The binder covers a surface of a bacterial BolA family transcriptional regulator where the edge of a β-strand lies beside helices. It is a nanobody whose CDR3 loop pairs with that strand, backbone to backbone, while CDR1 and framework residues meet the neighbouring helices and loops. Every complex described here is a computed model, and every binding outcome is a prediction drawn from such models rather than a measurement.

Target sequence: MESRKEIIQQKLSVLNPHILEIIDQSANHVGHFDNHNNGESHFLLKIKADQLNILKSIEQHRLINDLLKDEFNKGLHALSIVIIK

Starting nanobody: EVQLVESGGGVVQPGGSLRLSCAASGFTSSRNIWYWYRQAAGIERELIASIESDGTTYYVKSVKGRFTISRDNSENTMYLQMNSLRAEDTGLYYCAKFELLNDGDDSDYTEFTIYWGQGTLVTVSS

Residues are numbered sequentially along each chain, not by an antibody scheme. Each variant is compared with the parent sequence, the best nanobody up to that point.

The CDR3 mutation Y109Q leaves predicted affinity essentially unchanged and is not kept. Glutamine lies against the target's V82 as tyrosine does, which suggests that this contact does not require an aromatic ring.

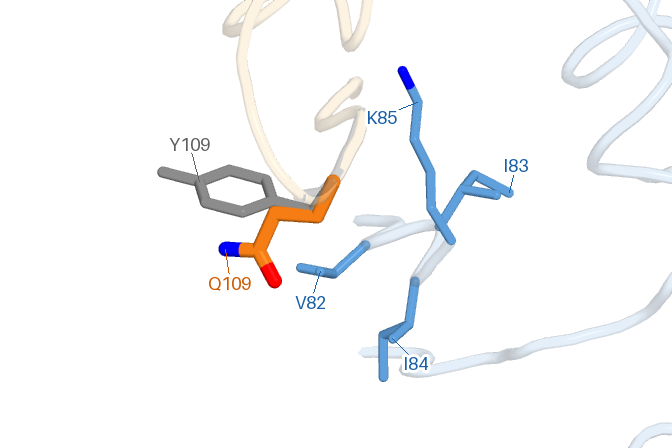
Y109Q beside target V82, I83, I84 and K85, with the old side chain in gray, the new one in orange and target residues in blue. Each close-up shows one of several predicted models, with close polar atoms joined by dashes; the text counts only contacts that most of the models share.

With E111L and F112W, the variant comes out ahead in the prediction and becomes the parent sequence. Leucine offers target V82 a nonpolar neighbour in place of a charged one. Tryptophan keeps the contacts with target Q60, H61 and I81, exchanges I83 for I64, and adds a hydrogen bond to Q60 that a phenylalanine ring cannot make. Either mutation could account for the gain.

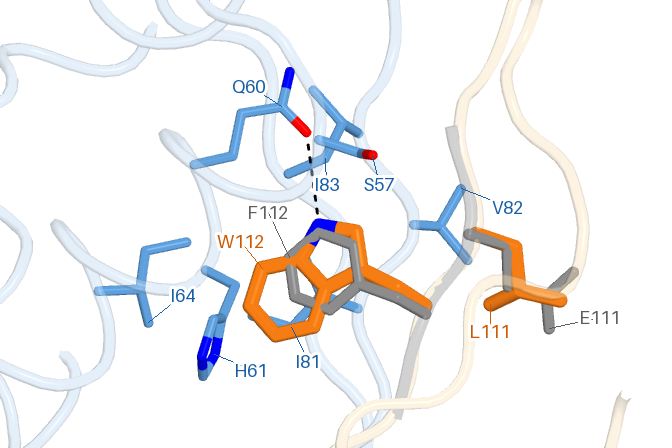
F112W and E111L among target Q60, H61, I64, I81 and V82.

T110V draws level with the parent sequence in the prediction, so threonine stays. Both residues touch target I83 and bond to it through the backbone, an interaction that needs no side-chain hydroxyl.

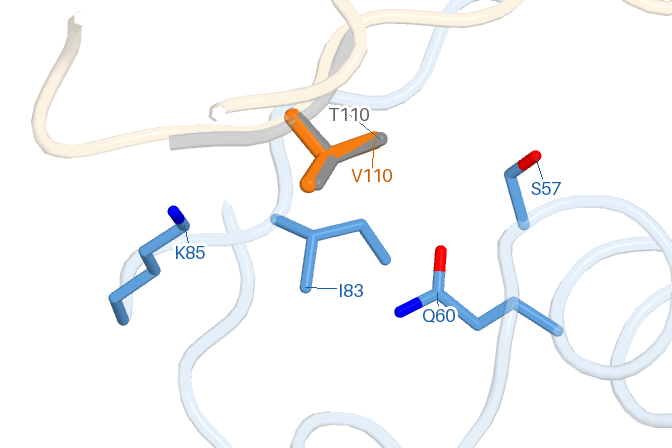
T110V with target S57, Q60, I83 and K85.

F98T is predicted to diminish binding sharply and is discarded. Phenylalanine spans S57 and H61 on the target helix, whereas the smaller threonine reaches only H61. The bond from binder W112 to target Q60 also disappears, so the ring may both cover the helix and steady nearby parts of CDR3.

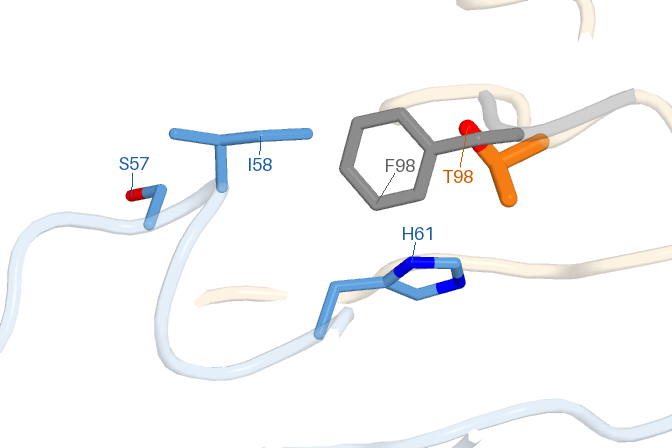
F98T facing target S57, I58 and H61.

When CDR1 carries I33W, predicted affinity falls, and isoleucine is retained. Tryptophan still meets target I58, but binder Y35 loses its hydrogen bond to target H61 and binder F98 loses contact with target S57. The bulky ring probably disturbs the seating of its neighbours.

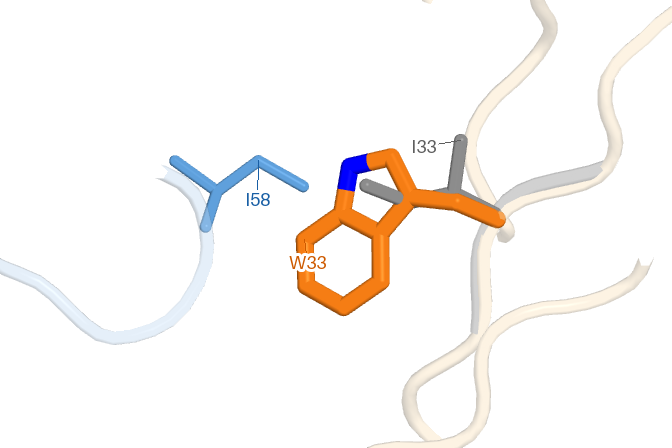
I33W next to target I58.

Together, G104D and T110I make no appreciable difference to predicted binding, and neither is adopted. Their backbone bonds to target K85 and I83 persist, as expected of interactions that involve no binder side chain. Isoleucine's additional contact with target K85 brings no evident benefit.

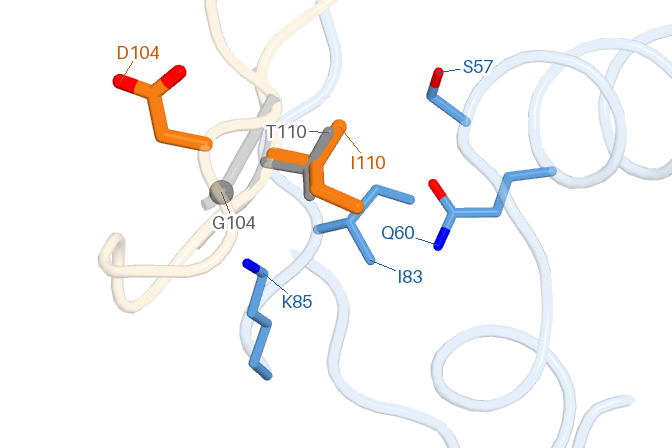
T110I and G104D near target I83 and K85.

The variant combining T113H and Y115V ties in the prediction, leaving the parent sequence in place. Histidine rests on target S80 without threonine's hydrogen bond, and valine only grazes target A78, against which tyrosine sits. These interactions appear dispensable, although a new contact between binder L100 and target S57 may offset their loss.

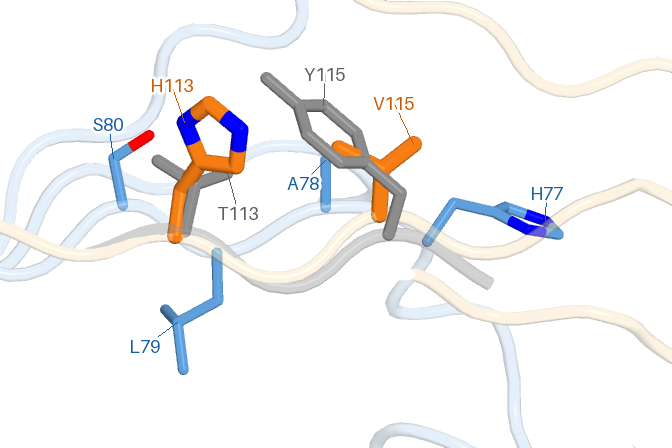
T113H and Y115V along target H77, A78, L79 and S80.

Pairing L100S with T113Y puts the variant far behind in the prediction, and both are dropped. Binder position 100 hardly reaches target S57 with either residue, while tyrosine touches target S80 without bonding to it. That bond is also absent with histidine, so a likelier cause is disruption along CDR3, where W112 loses its bond to target Q60 and L111 its packing against target V82. Neither mutation can be blamed individually.

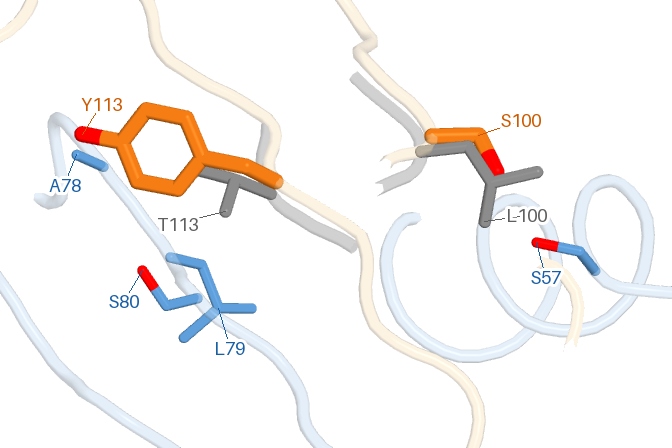
T113Y and L100S with target S57, A78, L79 and S80.

With F98N and I114V, predicted affinity falls steeply, and the parent sequence stands. Valine preserves isoleucine's contacts with target F72 and L79. Asparagine, however, leaves target S57 and merely brushes H61, from which binder Y35 also disengages. The resemblance to F98T points to the missing ring, though this pair does not isolate it.

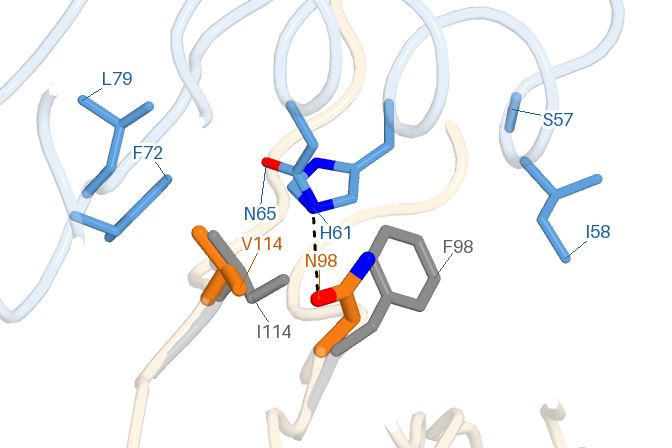
I114V and F98N among target S57, H61, N65, F72 and L79.

T113S with I114F is predicted to leave binding much as it is, and is not carried forward. Serine gives up the hydrogen bond to target S80. Phenylalanine keeps the backbone bond to target L79 and the contact with F72, trading side-chain packing on L79 for H61 and N65. The site seems to accommodate a larger hydrophobic residue.

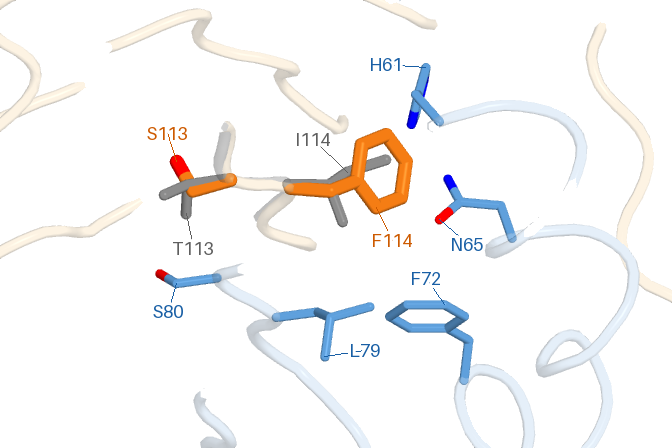
I114F and T113S beside target H61, N65, F72, L79 and S80.

The variant bearing E52W and W112G comes out far behind in the prediction and is set aside. The new CDR2 tryptophan settles against target I58, but glycine retains only the backbone bond to target I81, losing the side-chain contacts with Q60, H61, I64 and I81. Emptying this space between helix and strand, and making CDR3 more flexible, plausibly outweighs the added contact.

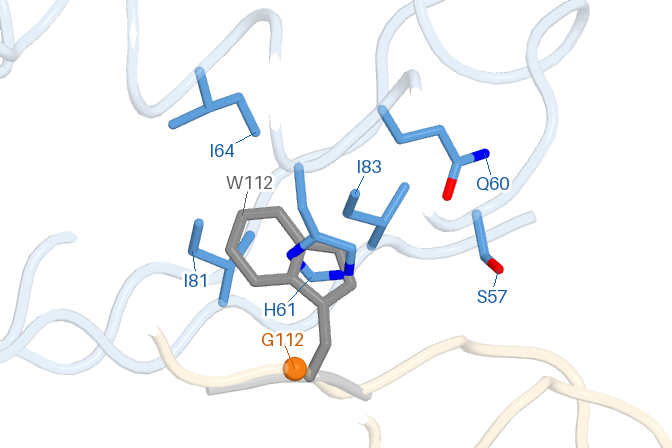
W112G with target Q60, H61, I64 and I81.

W112V and T113S together are predicted to diminish binding, and neither is kept. Serine here maintains the hydrogen bond to target S80, while valine touches target I81 but falls short of Q60, H61 and I64. Since T113S is tolerated in another pairing, the shortened side chain at binder position 112 is the more probable cause.

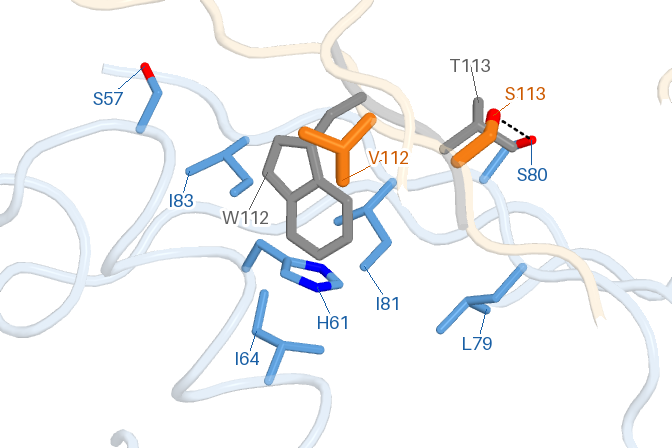
W112V and T113S near target H61, I64, S80 and I81.

With W112Q alone, predicted affinity rises, making this variant the parent sequence. Glutamine gives up tryptophan's packing but keeps the hydrogen bonds to target Q60 and I81, and adds one to the backbone of target S57. Its amide, on a flexible side chain, can both donate and accept hydrogen bonds. Reaching the helix with a polar group thus seems to matter more than bulk, a reading that also fits the glycine and valine variants.

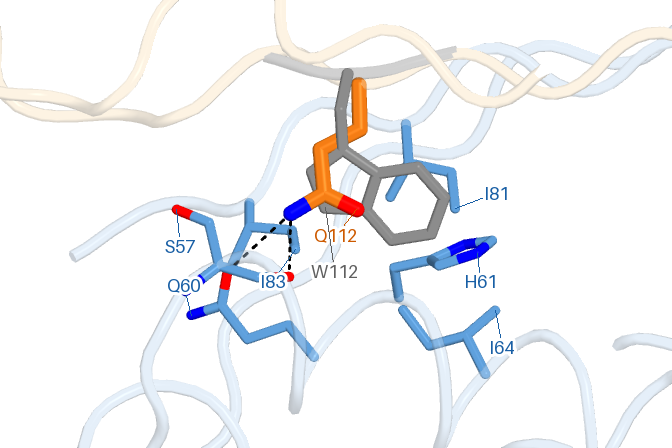
W112Q among target S57, Q60, H61 and I81.

Predicted affinity holds steady with S107Q and L111F, which are not retained. Binder position 107 stays at the fringe of target K85. Phenylalanine spreads over target S80, I81 and V82, where leucine now makes only glancing contact, yet this extra coverage of the strand yields no apparent advantage.

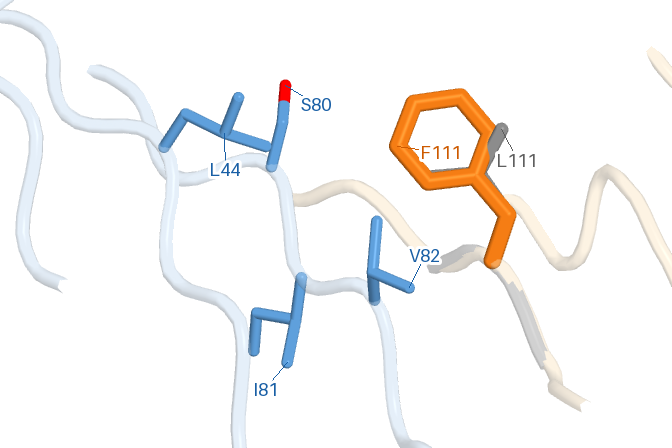
L111F with target L44, S80, I81 and V82.

Combining I33Q with Y115H is predicted to diminish binding greatly, so the parent sequence is unchanged. Glutamine still meets target I58 and histidine target A78, but binder Q112 loses its bond to target S57 and binder R45 its packing against target N73. A polar amide may be a poor partner for the target's hydrophobic I58, although the contacts do not fully explain so large a loss or separate the mutations.

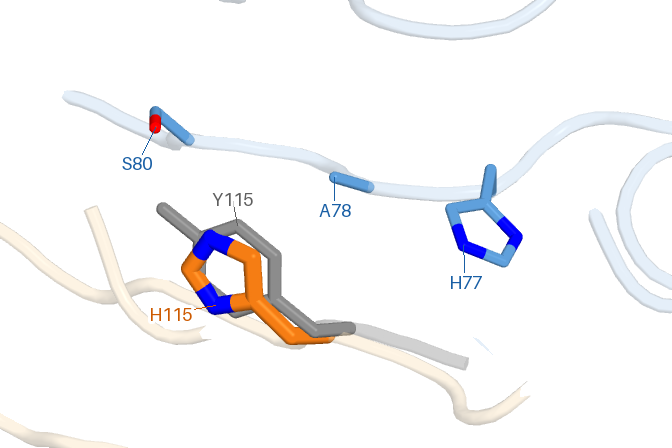
Y115H beside target H77, A78 and S80.

The variant with F98W and T110V comes out ahead in the prediction and takes over as the parent sequence. Tryptophan covers target S57, I58 and H61 together, whereas the preceding phenylalanine reaches only I58 and H61. Valine keeps the backbone bond to target I83. Because T110V alone is neutral in an earlier parent sequence, the broader ring is the likelier source of the gain.

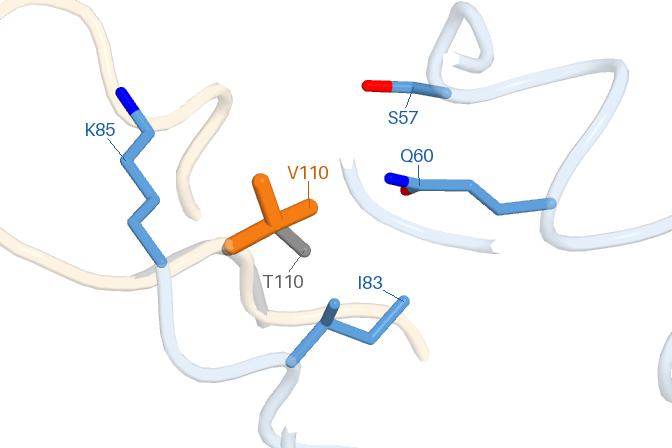
T110V near target S57, Q60, I83 and K85.

This last variant is the best overall and comes out far ahead of the starting nanobody in the prediction, with a confidently modelled interface. It differs from the start by F98W, T110V, E111L and F112Q.

Final sequence: EVQLVESGGGVVQPGGSLRLSCAASGFTSSRNIWYWYRQAAGIERELIASIESDGTTYYVKSVKGRFTISRDNSENTMYLQMNSLRAEDTGLYYCAKWELLNDGDDSDYVLQTIYWGQGTLVTVSS

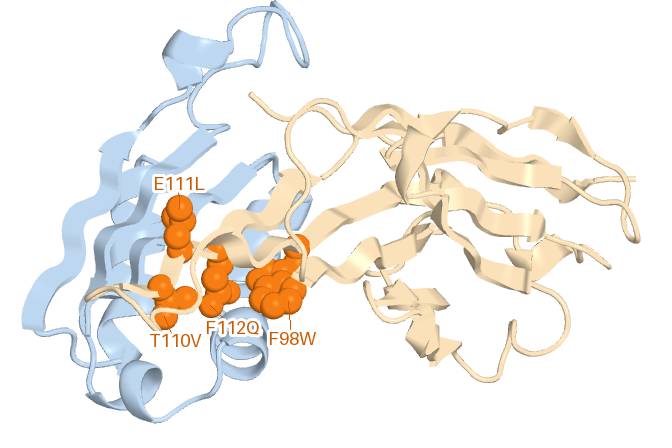
The whole final complex, with the target in pale blue, the binder in pale orange and the side chains that differ from the start as orange spheres.

Against this target, the predictions favor a binder that pairs with the exposed strand while gripping the adjacent helix. Binder positions 108, 110, 112, 114 and 116 supply backbone bonds to target K85, I83, I81, L79 and H77, respectively. The clearest side-chain preferences face the helix: a broad aromatic residue at binder position 98 over target S57, I58 and H61, a glutamine at binder position 112 bonding to target S57 and Q60, and an isoleucine at binder position 33 against target I58. Binder position 114 accepts isoleucine or phenylalanine beside target F72, and binder positions 109 to 111 tolerate varied side chains. The predictions disfavor a small polar residue at binder position 98, a short one at 112 and tryptophan at 33, as well as the pairings of I33Q with Y115H and L100S with T113Y.